# A nanobody against a DksA/TraR zinc finger protein

The target is a bacterial zinc finger DksA/TraR C4-type domain-containing protein, or one domain of it: MKSINKKRERLAQECRDRLLALKSELINRVREQKKAFSTRPQLTGDEADQTFSIIEEQNLLISQERTQKLLLEIDGALERIVRGTFGICEETEEFIEADRLRLIPWTRLSIEGAEIRDARKKFYAK

The starting nanobody, numbered sequentially rather than by an antibody scheme: QVQLVESGGGLVQAGGSLRLSCAASGSIANAEAIGWYRQAPGKQRELVAAIYYTGYIFYADSVKGRFTLSRDNAKNTVYLQMNSLKPEDTAVYYCNVYLDSEYWGQGTQVTVSS

Predicted structure:
Amino acid sequence: MKSINKKRERLAQECRDRLLALKSELINRVREQKKAFSTRPQLTGDEADQTFSIIEEQNLLISQERTQKLLLEIDGALERIVRGTFGICEETEEFIEADRLRLIPWTRLSIEGAEIRDARKKFYAK
Amino acid sequence: QVQLVESGGGLVQAGGSLRLSCAASGSIANAEAIGWYRQAPGKQRELVAAIYYTGYIFYADSVKGRFTLSRDNAKNTVYLQMNSLKPEDTAVYYCNVYLDSEYWGQGTQVTVSS
């Protein structure tokens, strides 16, 4: 029991460090994207240039939305680490696989839990 | 829905090389994470390598320096270059993409003979 809790504490600390690193990388990526876009000349001499600029802006907004969603997920995972509920699957109430947490440390679901939730969504959506 | 198809597996002598491909039916440019897992018979599935959309790449200790993960967003494909293969690398290799949902491929067999 104590060695299992020690292993889980060590995994949570590893995930916390990765979550903070990912958060820093995401914030830096947004800053660099915003800087690159704002320093680009916005010449409006013809409709083709304006259309291209609109497409670039739409791609930026999509990227920002996904980044914002991921940042919220990261903050949620960090909060679960603080509360001591990190790494417990919300569907099965069992521990989430360690290697899954290493890939997606913000996940709330084990592989089994994700499969259950996906099956539930298909049933009720149809 | 995105479908993933792994290819490039096969039988190879120890010390040899293989390149695995994971082709997606749709765009994976915005995937939050892409991973290669492997599972040997009677063992748990383990993460081998992963790439995050930040560009950060993770490798399991057992494959560091031997495996290289890369991606080609124009082709919606992720690659795992496997060099200096060992018999303990024998497994079914799976591609996993975390995007708007989680997608798994069907797997490709890699067999390394001694």

All structures here are computed, and every statement about binding is a prediction from a modeled interface, not a measurement.

## 1. Tyr98Trp

The first candidate enlarges Tyr98 in the binder's CDR3 to tryptophan. The starting design has no reliably modeled position on the target, so the tyrosine has no known partners. The mutation is expected to hurt. The variant cannot be placed reliably either, which leaves no contacts to explain the loss.

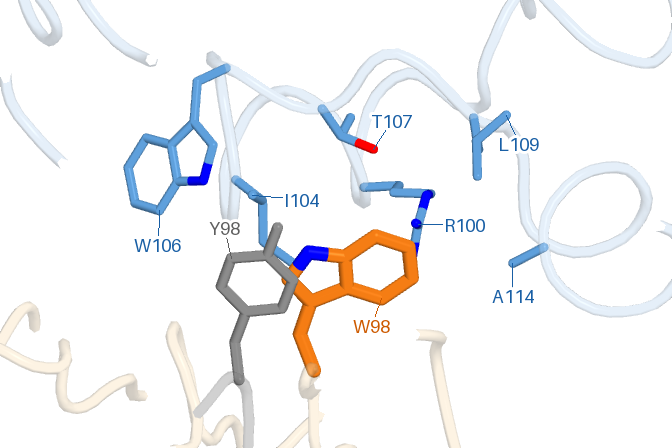
Tyr98Trp near target Arg100, Ile104 and Trp106, with the old side chain gray, the new one orange and target residues blue. Here and below, any dashes link polar atoms that lie close in one sampled model; only those that persist from model to model count as bonds in the text.

## 2. Tyr53Val

Tyr53 in the binder's CDR2, also without known partners, becomes a small, branched valine. Predicted binding is essentially unchanged. With both placements uncertain, this says little about what the position needs, and the starting design remains the running best.

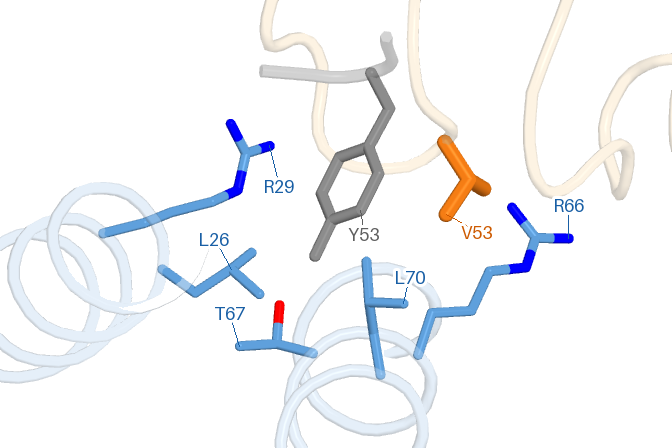
Tyr53Val with target Leu26, Arg29, Arg66 and Leu70.

## 3. Asp100Gly and Glu102Arg

Two acidic residues in the binder's CDR3, neither with established contacts, give way to glycine and arginine. Together the mutations are predicted to weaken binding. The loop becomes more positive and probably more flexible, but without a dependable model of the complex the cause stays open.

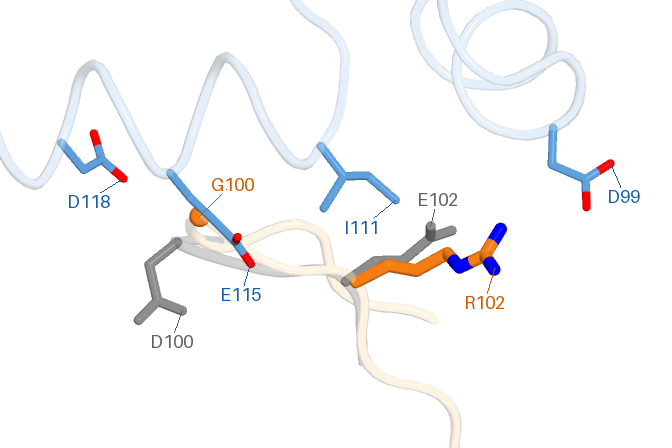
Asp100Gly and Glu102Arg near target Asp99, Ile111, Glu115 and Asp118, with the old binder overlaid on the new pose.

## 4. Glu32Tyr and Ala50Phe

Aromatic rings replace the binder's Glu32 in CDR1 and Ala50 in CDR2, whose partners are likewise unknown. The pair is predicted to stabilize the complex greatly, and this candidate becomes the running best.

The binder now takes a well-defined position. Its Tyr32 lies against target Leu70, in a helix, and Trp106, in a loop, while its Phe50 meets the target's helical Leu103. Covering these hydrophobic side chains plausibly anchors the nanobody, though the gain cannot be divided between the two mutations.

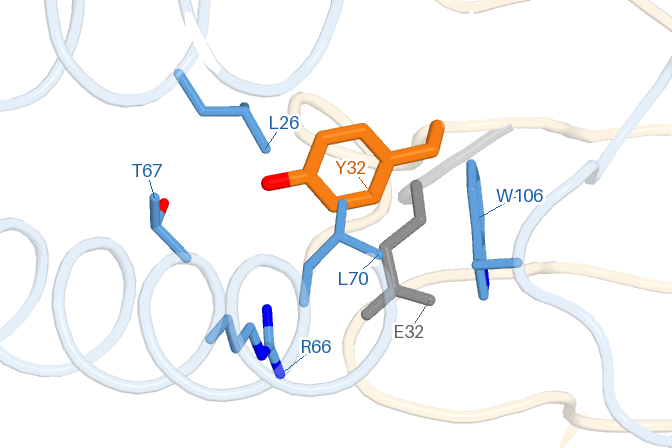
Glu32Tyr with target Leu26, Arg66, Leu70 and Trp106.

## 5. Asp100Ser

In the new running best, binder Asp100 rests against target Arg66 and forms a salt bridge with target Lys69. Replacing it with serine is expected to reduce affinity. Serine still touches Lys69 but loses both the bridge and the Arg66 contact. A short, neutral side chain probably engages too little of this basic stretch of helix.

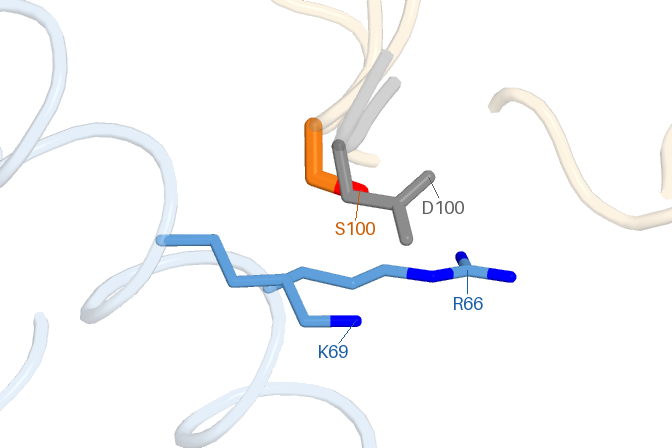
Asp100Ser with target Arg66 and Lys69.

## 6. Tyr53Lys and Phe58Leu

Both mutations fall in the binder's CDR2. Tyr53 contacts target Leu22 and Glu25, hydrogen bonding to the latter, while Phe58 only grazes target Asp99. The combination is predicted to destabilize the complex severely, and the binder's placement becomes uncertain. Lysine could in principle pair with Glu25, but it offers no flat surface to Leu22 and brings positive charge toward a helix carrying arginines. Phe58Leu may contribute as well.

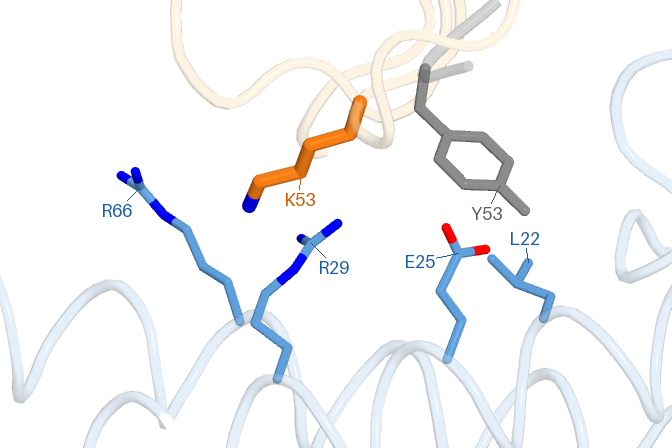
Tyr53Lys with target Leu22, Glu25, Arg29 and Arg66.

## 7. Tyr32Gln

This candidate puts glutamine in place of binder Tyr32, the ring lying against target Leu70 and Trp106. The mutation is predicted to weaken binding.

Glutamine keeps both partners, but contacts shift elsewhere. Binder Ser27 gains a backbone hydrogen bond to target Arg66, binder Phe50 reaches target Ile104, and binder Leu47 leaves target Asp99 and Arg100. A flexible, polar amide probably covers the hydrophobic patch less well than a ring, even when it touches the same residues.

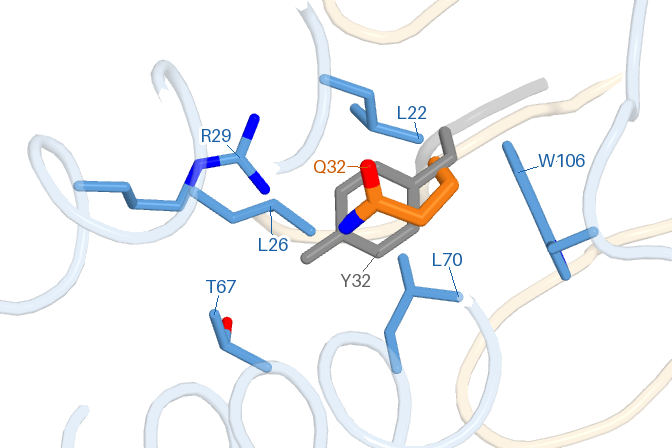
Tyr32Gln with target Leu22, Leu26, Leu70 and Trp106.

## 8. Phe58Asn and Glu102Ile

Binder Phe58, in marginal contact with target Asp99, becomes asparagine, and binder Glu102, salt-bridged to target Arg100, becomes isoleucine. A large drop in affinity is expected, and the model no longer settles on a binding position. Isoleucine cannot pair with the arginine's charge, which offers one explanation, but the loss of the Phe58 ring is not tested separately.

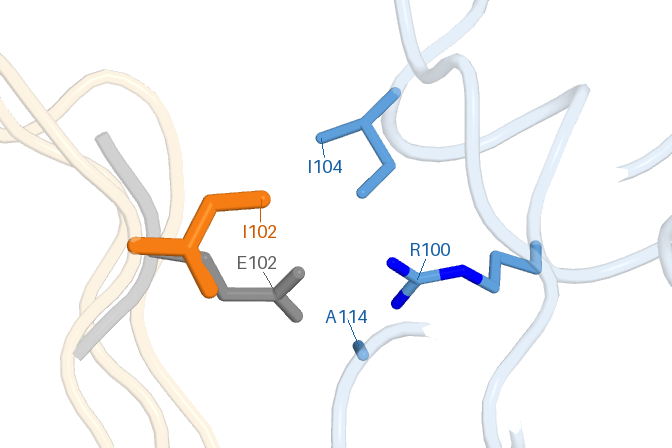
Glu102Ile near target Arg100, Ile104 and Ala114, with the variant overlaid on the earlier design's pose.

## 9. Tyr52Met and Glu102Thr

Methionine replaces Tyr52, which sits against target Leu103 from the binder's CDR2, while threonine replaces binder Glu102, the partner of target Arg100. These mutations are expected to hurt badly, and the complex again lacks a trustworthy arrangement. Candidates 8 and 9 both remove the salt bridge to Arg100, which suggests that it matters, although each carries a second mutation.

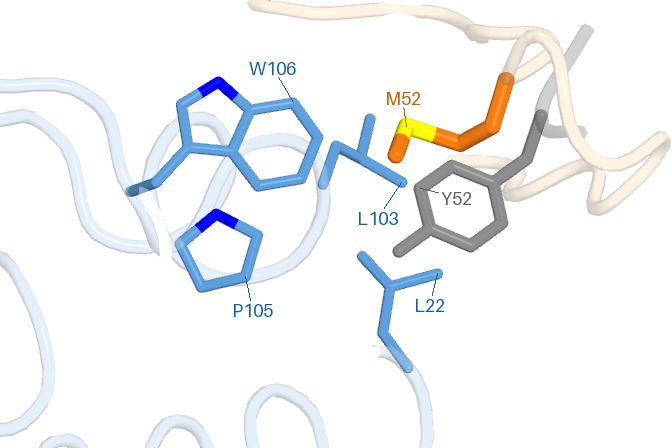
Tyr52Met with target Leu22, Leu103, Pro105 and Trp106.

## 10. Tyr32Arg

Binder Tyr32, on target Leu70 and Trp106, now changes to arginine. This single mutation is predicted to weaken binding sharply, leaving the binder without a definite placement. Arginine would bring a charge onto a hydrophobic patch close to target Arg66 and Lys69. Taken with the milder loss from glutamine, this suggests that the site prefers a ring and tolerates positive charge especially poorly.

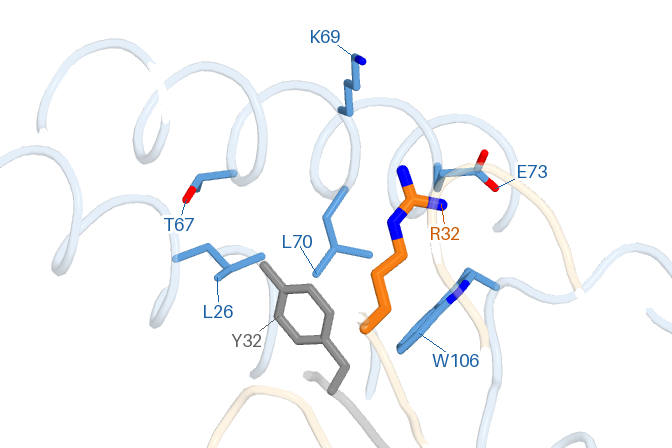
Tyr32Arg with target Leu26, Lys69, Leu70, Glu73 and Trp106.

## 11. Tyr53Trp and Tyr98Trp

Two binder tyrosines become tryptophans. Tyr53 touches target Leu22 and hydrogen bonds to Glu25, while Tyr98 touches target Ile104 and hydrogen bonds to Trp106. The pair is expected to enhance affinity and is carried into the running best.

Both hydrogen bonds disappear. Binder Trp53 spreads along the target helix over Leu22, Glu25, Leu26 and Arg29, binder Trp98 stays on Ile104 and Trp106, and binder Tyr52 gains contact with target Trp106. Broader burial probably outweighs the lost bonds. Tyr98Trp alone was unfavorable in candidate 1, but that binder had no defined placement, so neither tryptophan can take sole credit here.

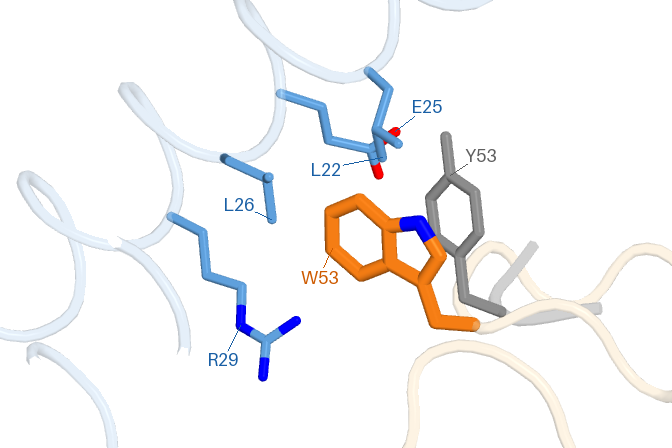
Tyr53Trp with target Leu22, Glu25, Leu26 and Arg29.

## 12. Phe50Met and Trp53Arg

Binder Phe50, on target Leu103, becomes methionine, and binder Trp53, spanning target Leu22 to Arg29, becomes arginine. The predicted result is a strongly destabilized complex, with no dependable placement. As in candidate 6, a positive charge at position 53 may sit poorly among the target's leucines and arginines, though Phe50Met could share the blame.

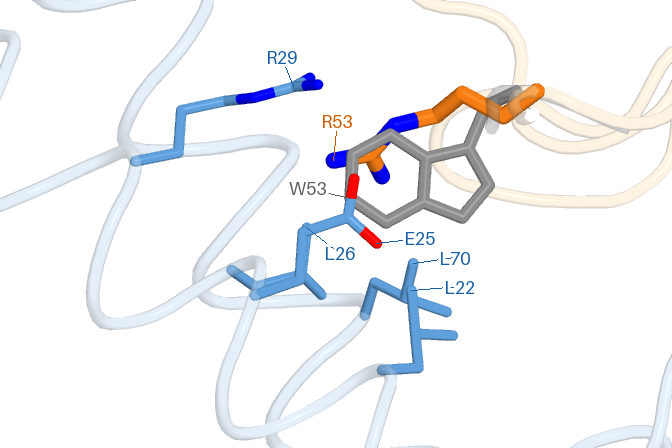
Trp53Arg with target Leu22, Glu25, Leu26 and Arg29.

## 13. Tyr52Glu

Glutamate replaces binder Tyr52, which contacts target Leu103 and Trp106. The mutation is predicted to strengthen binding, making this candidate the running best.

Glu52 forms a salt bridge with target Arg18, and its neighbors adjust. Binder Trp53 moves off target Glu25, Leu26 and Arg29 and onto Arg18 and Pro105, while binder Ala33 picks up target Leu103. The gain likely comes from the new charge pair, perhaps helped by the reseated tryptophan.

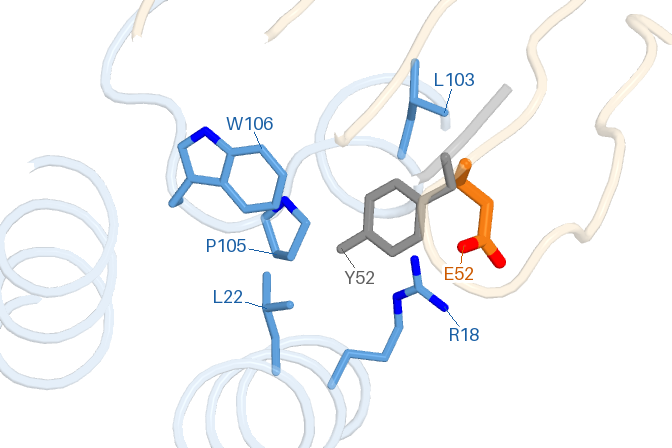
Tyr52Glu with target Arg18, Leu22, Leu103, Pro105 and Trp106.

## 14. Glu52Tyr and Trp53Leu

Binder Glu52, paired with target Arg18, reverts to tyrosine, and leucine replaces binder Trp53, now seated against target Arg18, Leu22, Pro105 and Trp106. The two are expected to reduce affinity substantially.

Tyr52 returns to target Leu103 and Trp106, the salt bridge is gone, and Leu53 only brushes target Leu26 and Arg29. Binder Tyr32 also loses target Leu26, though it gains a hydrogen bond to the backbone of Arg66. The reversion alone would just undo candidate 13, so the larger loss suggests that leucine is too small to stand in for tryptophan.

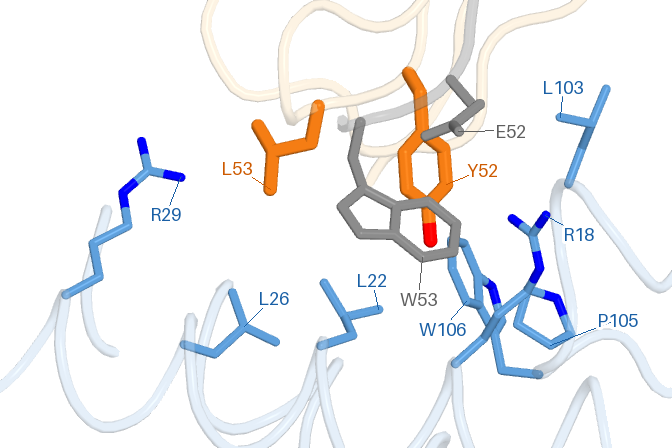
Glu52Tyr and Trp53Leu with target Arg18, Leu22, Leu26, Arg29 and Trp106.

## 15. Ser101Thr

Ser101 in the binder's CDR3 makes only glancing contact with target Lys121. Changing it to threonine is expected neither to help nor to hurt appreciably, so serine stays. The contact remains faint, and binder Glu52 now also touches target Leu103. The added methyl group probably has little to do at this edge of the interface.

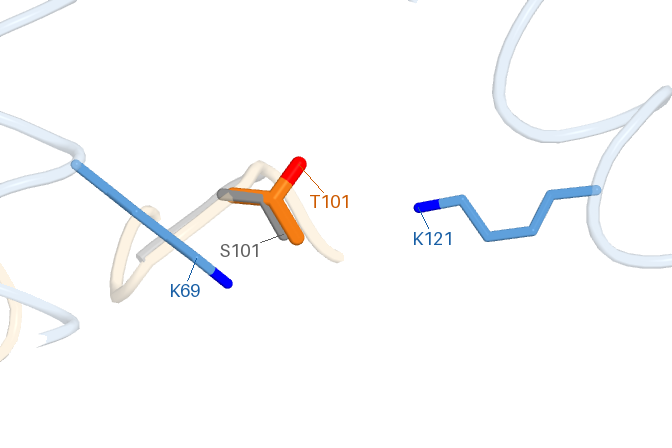
Ser101Thr with target Lys69 and Lys121.

## 16. Phe50Leu

Leucine replaces the binder's Phe50 ring against target Leu103. The predicted stability of the complex is about the same, and the running best keeps phenylalanine. Leu50 holds the contact, while binder Tyr56 and Phe58 close in on Leu103 and binder Ala33 loses it. The site appears to accept an aliphatic side chain, possibly because neighboring rings compensate.

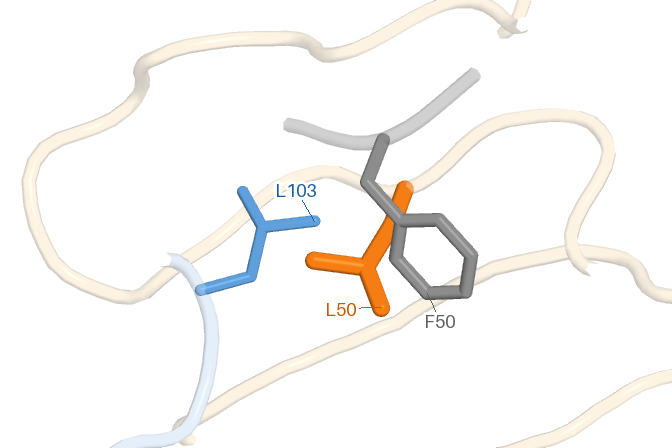
Phe50Leu with target Leu103.

## 17. Ala33Gly and Asp100Gln

Ala33 in the binder's CDR1, touching target Leu103, becomes glycine. Binder Asp100, which in this running best contacts target Arg66 without the earlier Lys69 bridge, becomes glutamine. Affinity is expected to stay roughly level, and neither mutation is kept.

Gly33 makes no lasting contact, while Gln100 reaches both target Arg66 and Lys69. Binder Phe50 and Glu52 gain target Ile104 and Leu103, respectively, and binder Trp53 trades target Pro105 for Ala21. Unlike serine, glutamine retains Arg66, so reach may matter as much as charge, although the two mutations could be offsetting each other.

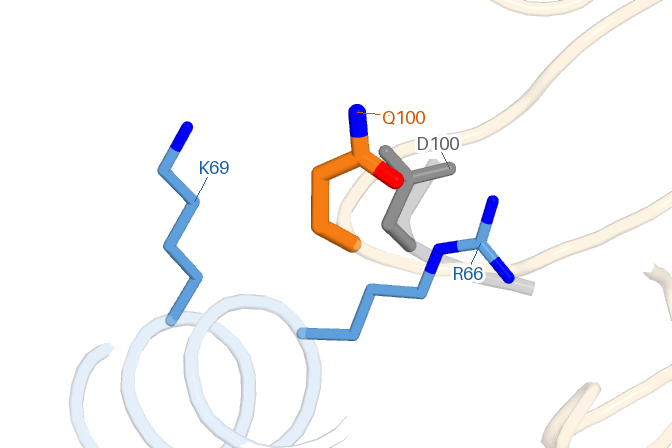
Asp100Gln with target Arg66 and Lys69.

## What the predictions favor

The overall best is candidate 13, which carries Glu32Tyr, Ala50Phe, Tyr52Glu, Tyr53Trp and Tyr98Trp. It has a confidently modeled interface and is predicted to bind far more strongly than the start.

Its sequence is: QVQLVESGGGLVQAGGSLRLSCAASGSIANAYAIGWYRQAPGKQRELVAFIEWTGYIFYADSVKGRFTLSRDNAKNTVYLQMNSLKPEDTAVYYCNVWLDSEYWGQGTQVTVSS

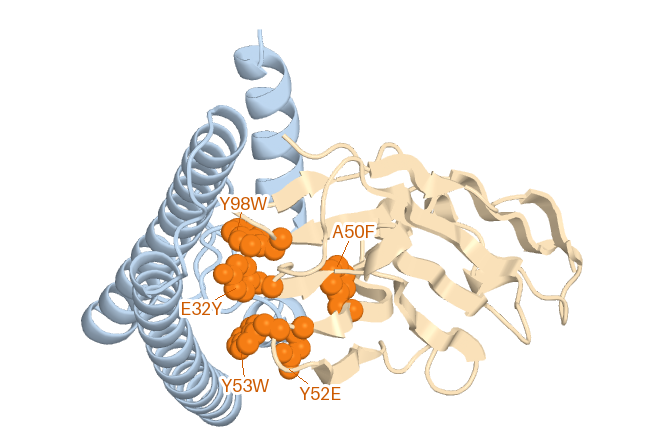
The final complex, with the target pale blue, the binder pale orange and side chains that differ from the start as orange spheres.

The predictions favor large hydrophobic side chains around the target's Ile104–Trp106 loop and adjoining helices. Binder position 32 suits tyrosine, covering target Leu22, Leu26, Leu70 and Trp106. Position 53 suits tryptophan, against target Arg18, Leu22, Pro105 and Trp106. Position 98 holds a ring on target Ile104 and Trp106, with no separate evidence that tryptophan beats tyrosine. Position 50 accepts phenylalanine or leucine against target Leu103.

Around this core, the models favor acids facing the target's arginines: binder Glu52 with Arg18 and, on less direct evidence, binder Glu102 with Arg100. Binder position 100 appears to need aspartate or a polar side chain long enough to reach target Arg66. The binder's framework also contributes, though no mutation tests it. Its Tyr37 hydrogen bonds to target Arg100, its Arg45 forms a salt bridge with target Glu115, both touch target Ile111, and its Trp104 rests on target Ala114 and Asp118.

The clearest changes to avoid in the binder are arginine or glutamine at position 32 and serine at 100. Paired mutations also argue against lysine, arginine or leucine at 53, and against removing the acid at 102.